Side-chain swaps in a minibinder against an Actinomycetes DUF4180 domain-containing protein

The starting design was a 77-residue minibinder that laid two helices across a mostly helical face of its target, a DUF4180 domain-containing protein from Actinomycetes. All structures and changes in binding were computed, and none was checked by experiment.

Target sequence: MTDAIDLVHDIPVWLCAPDGPIVRETRDALDLIGDAGYHEARWVVLPVARLDGDFFRLRTGLAGEVLQKFAQYDMRLAVVGDITSYVEASTALRDLVRESNRGTQTWFLADLDALGARLAGTGDDRTEEPGDPRRAGVVGKG

Starting design: NKKGKGKKEKRKEKRRRIRAVKHELYEEAYKQMMRFHAELEKKNPGLSDDEYAKAWLKKMRKLFRIIENILAEMAAE

Computed backbone of the complex, before any changes:
Amino acid sequence: MTDAIDLVHDIPVWLCAPDGPIVRETRDALDLIGDAGYHEARWVVLPVARLDGDFFRLRTGLAGEVLQKFAQYDMRLAVVGDITSYVEASTALRDLVRESNRGTQTWFLADLDALGARLAGTGDDRTEEPGDPRRAGVVGKG
Amino acid sequence: NKKGKGKKEKRKEKRRRIRAVKHELYEEAYKQMMRFHAELEKKNPGLSDDEYAKAWLKKMRKLFRIIENILAEMAAE
């Protein structure tokens, strides 16, 4: 109802509302992937509030299942919001976040401004700006 | 583009094939990760969350790297 398609630097994204259904199991992720695909989005933008805390407890397997489904169906995922307390509690999660943010499939970002900056840096013809690493978006401080 | 219409259709077919193989490889990786999860729990019922996560991430990275190498070789054909 409040989830919506939007364009961020000409990239279609599915912006998930913070008060929508919680992703608690793999089916919930597939529903988001389906909704986003129907609207021709290339990204699902998912607030941390939409994720069950079990997502951030890596032993539950939920993060792995969700991330794998997004990769399997060619849908990219941006988790947006403050995850500091989770990262401070788990070195494995901190490493996952850091590694994910170096790639292009899943990002953990502080806010939508960080997402906009990262997406602006991924444009096809934006290679003429060597030596400006900030063009690739906000890195790390999630 | 020296091949005319056949070149566009050949690229389209190649992309469809790569996408189909990607789906199959990730499905197999999912099954392997589920088996790995079950074995890790069975062998090590008292494993800490961090120890489990590190082992899980290591296995996942290995599988994903294999998949990406396969897909990259297909794209280069």

Binder helix 1 ran along the target from E65 to D74, forming salt bridges with K69 and D74. Helix 2 met target R57 to G64 and S90 to E99. Each mutant was made from the best design so far and compared with it.

The first mutant carried D50P, near the start of helix 2, where the aspartate hydrogen-bonded to target S90 and T91 and the backbone of T91 and A92. Computed binding fell sharply, and the mutant could not be placed reliably on the target. Proline's side chain cannot form such hydrogen bonds, which probably accounted for the loss.

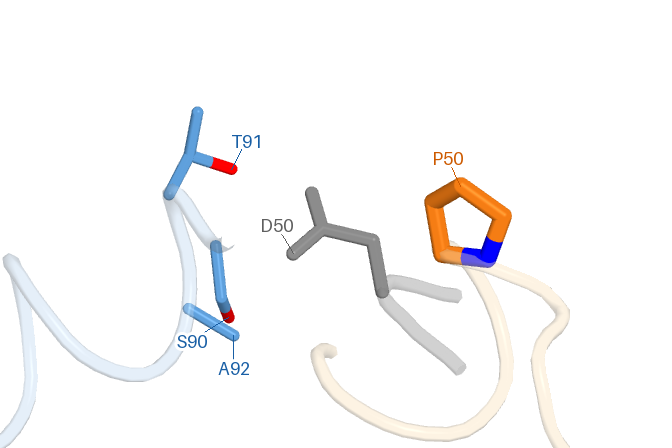
D50P laid onto the earlier design's pose, with the old side chain in gray, the new one in orange and target S90, T91 and A92 in blue. Each close-up shows one of several predicted models, with close polar atoms joined by dashes; a bond that most other predictions lack is treated as absent in the text.

R19H and D50T together replaced that aspartate and a helix 1 arginine that formed a salt bridge with target D74. The mutant was predicted to bind more weakly. Its position was uncertain, and although both swaps removed a charge from the interface, neither could be singled out as the cause.

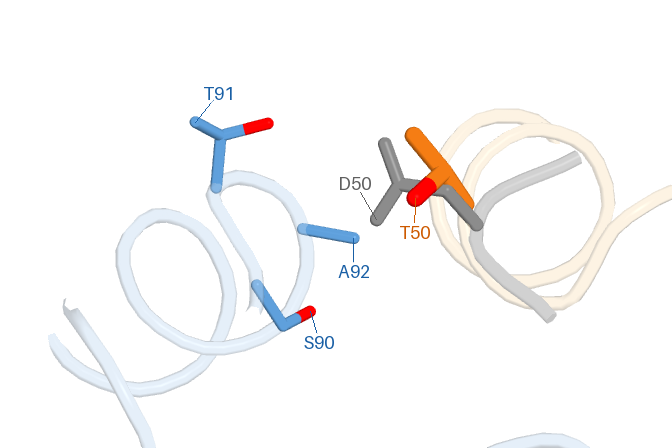
D50T beside target S90, T91 and A92.

L57F enlarged a helix 2 leucine that rested against target A92 and L96. Computed binding stayed about level, and the swap was not kept. The phenylalanine retained contact with L96 but not A92, suggesting that a larger nonpolar group fitted without adding anything.

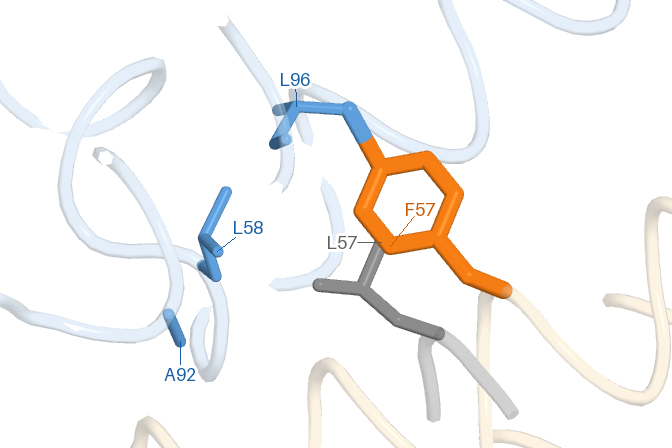
L57F with target L58, A92 and L96.

In Y52L, leucine replaced a helix 2 tyrosine lying against target R59. Predicted binding was essentially unchanged, so tyrosine stayed. Leucine still touched R59, although binder L47 lost its backbone hydrogen bond to that residue. The contact apparently did not require an aromatic ring.

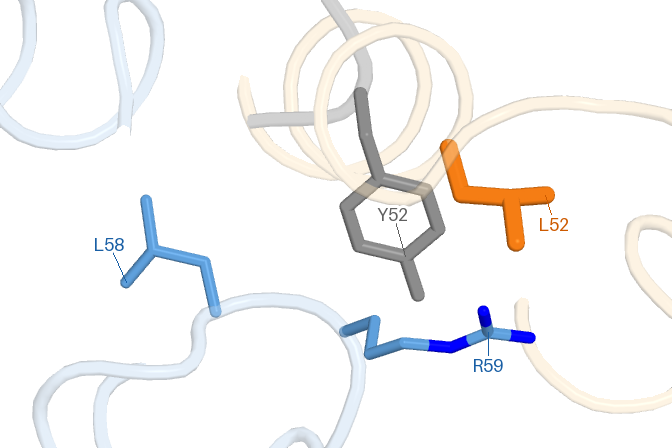
Y52L near target L58 and R59.

D50I and K54M changed the aspartate bonded to target S90, T91 and A92, along with a helix 2 lysine that only grazed T91 and A92. Computed binding dropped steeply, with no dependable model of the complex. A nonpolar residue at a hydrogen-bonding site was a plausible cause, as with proline, but K54M may have contributed.

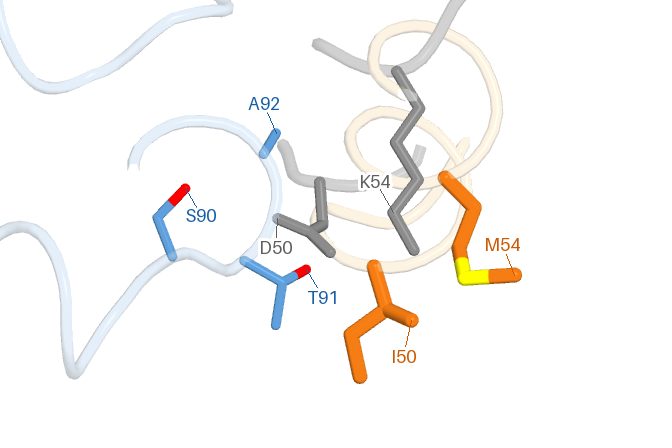
D50I and K54M with target S90, T91 and A92.

H23Y altered a helix 1 histidine that hydrogen-bonded to target Q72 and lay against Q72 and Y73. This mutant was predicted to bind more tightly and became the best design so far. Tyrosine kept both neighbors and made a backbone hydrogen bond with Q72, while binder Y30 gained contact with target K69. The longer side chain may have suited this patch better.

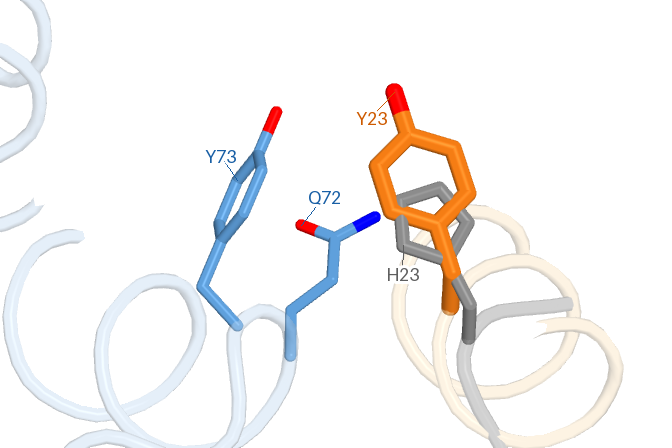
H23Y against target Q72 and Y73.

Y30G removed a helix 1 side chain that contacted target E65, Q68 and K69. Computed binding went up markedly, and the swap was carried forward. Glycine scarcely reached Q68. Elsewhere, binder L57 and R61 gained packing against target D95 and E99, respectively, and binder W56 parted from target G61. Glycine usually destabilizes helices, so the gain may have come from relieving crowding and letting helix 2 settle differently.

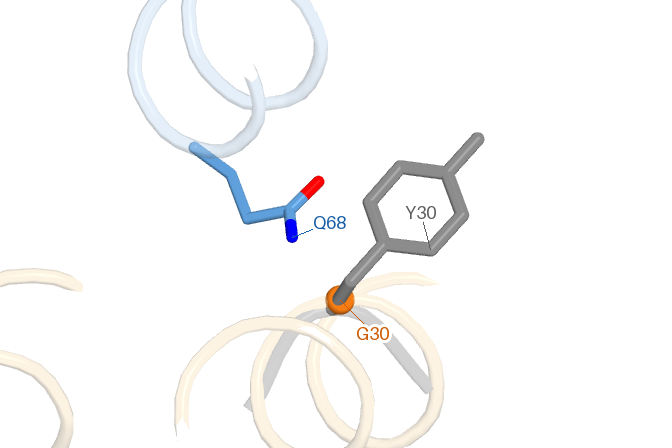
Y30G near target Q68, with the old binder laid onto the new pose.

L57R and A72V were combined in helix 2, where the leucine touched target D95 and L96 and the alanine had no consistent partner. Much weaker binding was predicted. The arginine lay against target A92, D95 and L96, and the valine made no lasting contact. Binder K54, however, lost its hold on target T91 and A92, and binder R61 lost its packing against target E99. A long, charged side chain may have disturbed these neighbors, though the swaps were not tested separately.

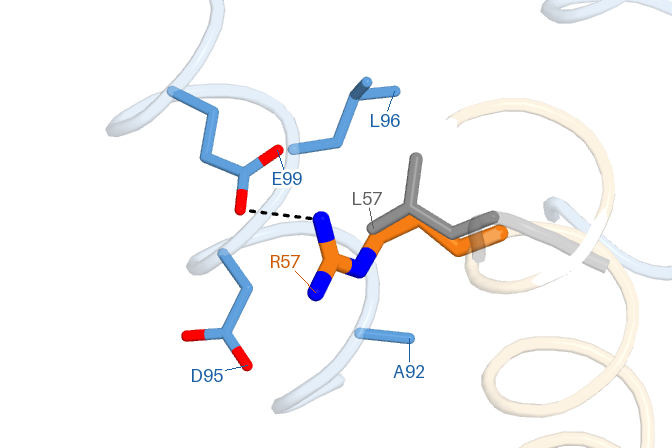
L57R among target A92, D95, L96 and E99.

K54E reversed the charge of a lysine that by now hydrogen-bonded to target T91 and touched A92. Computed binding hardly moved, and lysine was retained. The glutamate sat near the like charge of target D95, binder D50 lost its hydrogen bonds to T91, and binder L57 lost contact with D95. These unfavorable-looking changes did not explain the neutral result.

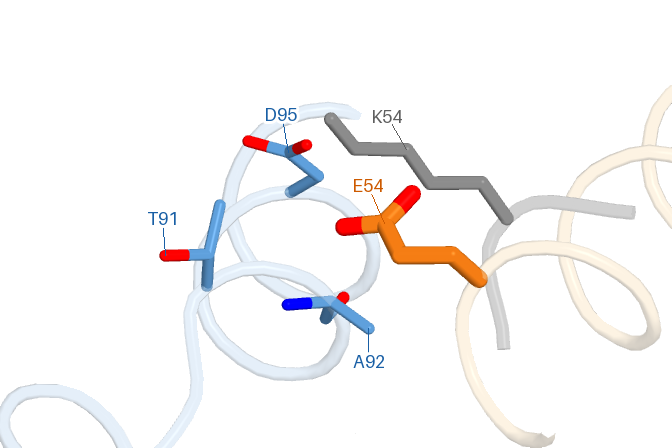
K54E with target T91, A92 and D95.

Y52V and W56L replaced two aromatic residues of helix 2, the tyrosine against target R59 and the tryptophan against target L58 and G64. Computed binding rose substantially, making this the best design so far. Both new side chains touched R59. Binder H37 gained a hydrogen bond to the R59 backbone, and binder F64 reached target L67. Smaller side chains may have allowed a closer fit, but the credit belonged to the pair.

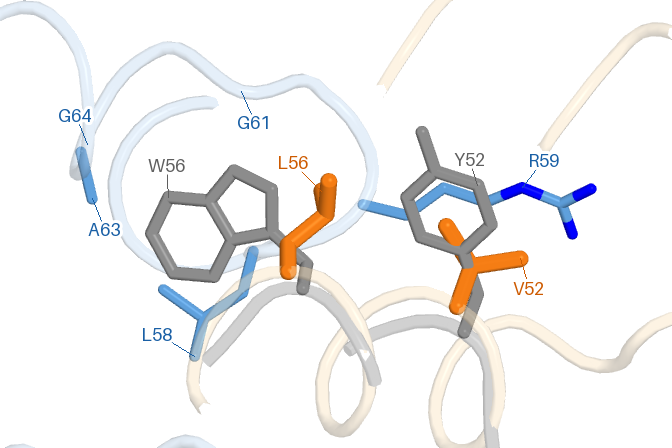
W56L and Y52V with target L58, R59, G61, A63 and G64.

V52T put a hydroxyl in place of a methyl group on the valine next to target R59. The prediction was about the same, and valine stayed. Threonine preserved the contact, and binder R61 gained a salt bridge with target E99. The similar shapes of the two side chains probably made them interchangeable.

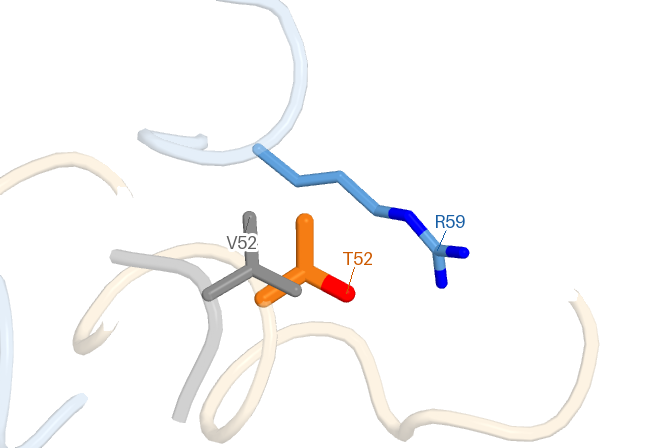
V52T beside target R59.

Y23T shortened the residue that covered target Q72 and Y73 and made a backbone hydrogen bond with Q72. Computed binding went down. Threonine only brushed Q72 and was probably too short for this patch. Binder L57 and F64 also lost contact with target D95 and L67, although binder D50 gained packing against target S90 and binder R61 paired with target E99.

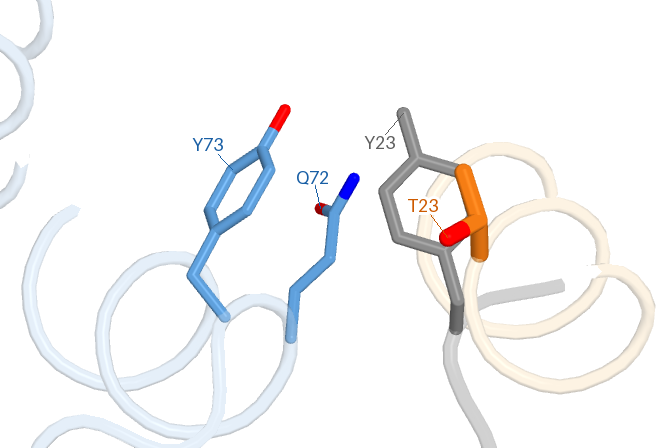
Y23T with target Q72 and Y73.

K22L replaced a helix 1 lysine that formed a salt bridge with target D74. The mutant was predicted to bind far more weakly and had no trustworthy placement. Leucine cannot pair with a carboxylate, so the salt bridge was likely important, even with binder R19 still available to D74.

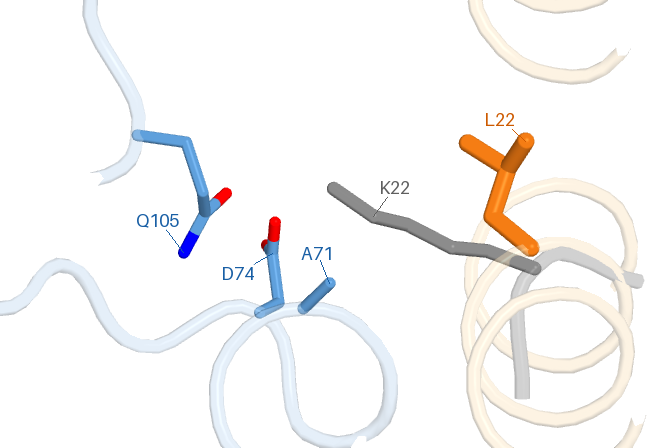
K22L laid onto the earlier design's pose, with target A71, D74 and Q105.

M60L changed a helix 2 methionine in marginal contact with target G64, L67 and L96. No clear change in binding was computed, and the swap was set aside. Leucine settled against G64, suggesting that either nonpolar side chain could occupy this space.

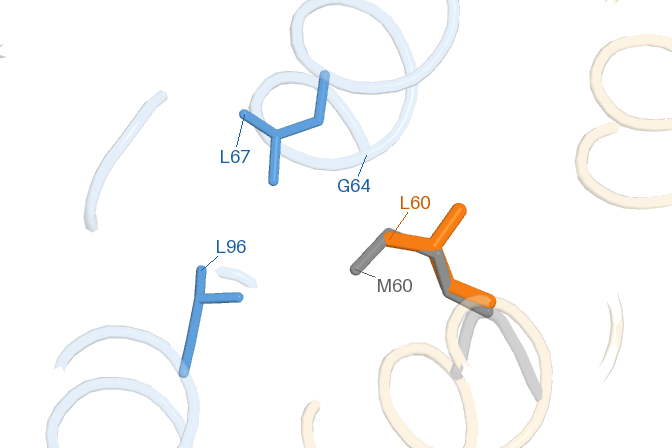
M60L near target G64, L67 and L96.

Y23K exchanged the tyrosine over target Q72 and Y73 for lysine. Predicted binding held steady, so tyrosine remained. Lysine reproduced both the packing and the backbone hydrogen bond, implying that reach mattered more than a ring. Binder K22 and L57 gained packing against target D74 and L58, while binder R19, L57 and F64 lost contacts with target D74, D95 and L67, respectively.

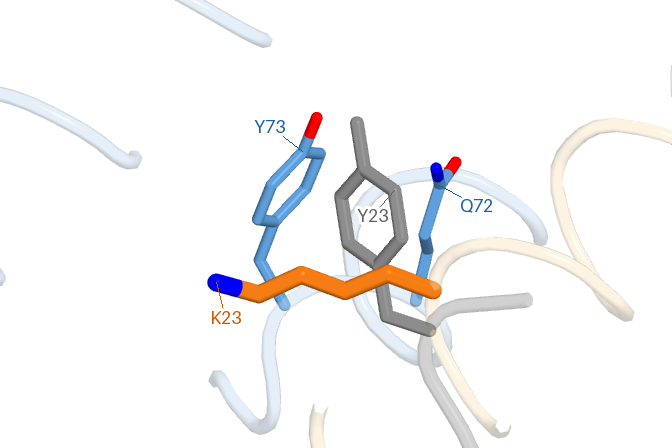
Y23K against target Q72 and Y73.

D50Q and L57V changed the aspartate bonded to target S90, T91 and A92 and the leucine touching target D95 and L96. Computed binding was about equal, and neither swap was kept. Glutamine hydrogen-bonded to T91, and valine still touched L96. In this combination, a neutral polar side chain at binder position 50 appeared sufficient.

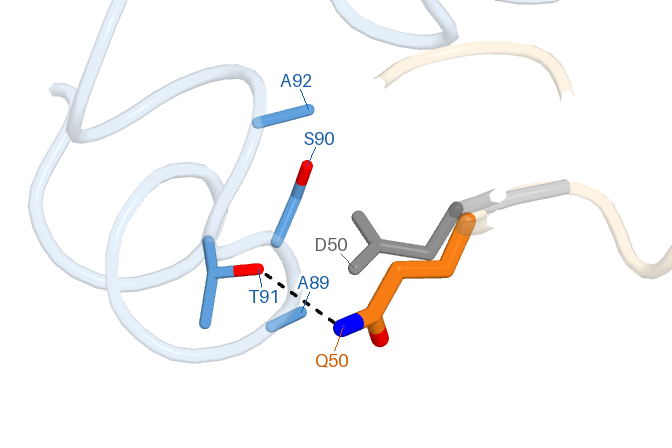
D50Q with target A89, S90, T91 and A92.

The best design overall carried H23Y, Y30G, Y52V and W56L. It was predicted to bind far more tightly than the start, with a confidently modelled interface.

Final design: NKKGKGKKEKRKEKRRRIRAVKYELYEEAGKQMMRFHAELEKKNPGLSDDEVAKALLKKMRKLFRIIENILAEMAAE

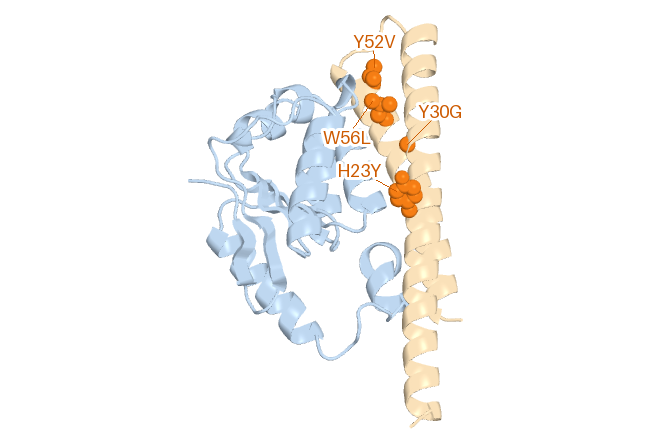
The final complex, with the target in pale blue, the binder in pale orange and the side chains that differ from the start as orange spheres.

On binder helix 1, the predictions favored lysine at position 22 to pair with target D74, a long side chain such as tyrosine or lysine at 23 to reach target Q72 and Y73, and glycine over tyrosine at 30. On helix 2, they favored a hydrogen-bonding residue at 50 facing target S90 to A92, with aspartate retained and glutamine tolerated alongside L57V. They also favored smaller aliphatic residues together at 52 and 56 against target R59, and a nonpolar residue at 57 against target L96. Binder Y26, E27, E41 and D49 supplied further polar contacts but were never varied.

The changes to avoid, by these predictions, were leucine at 22, threonine at 23 and proline at 50. Isoleucine or threonine at 50 and arginine at 57 were also suspect, though each appeared only with another swap.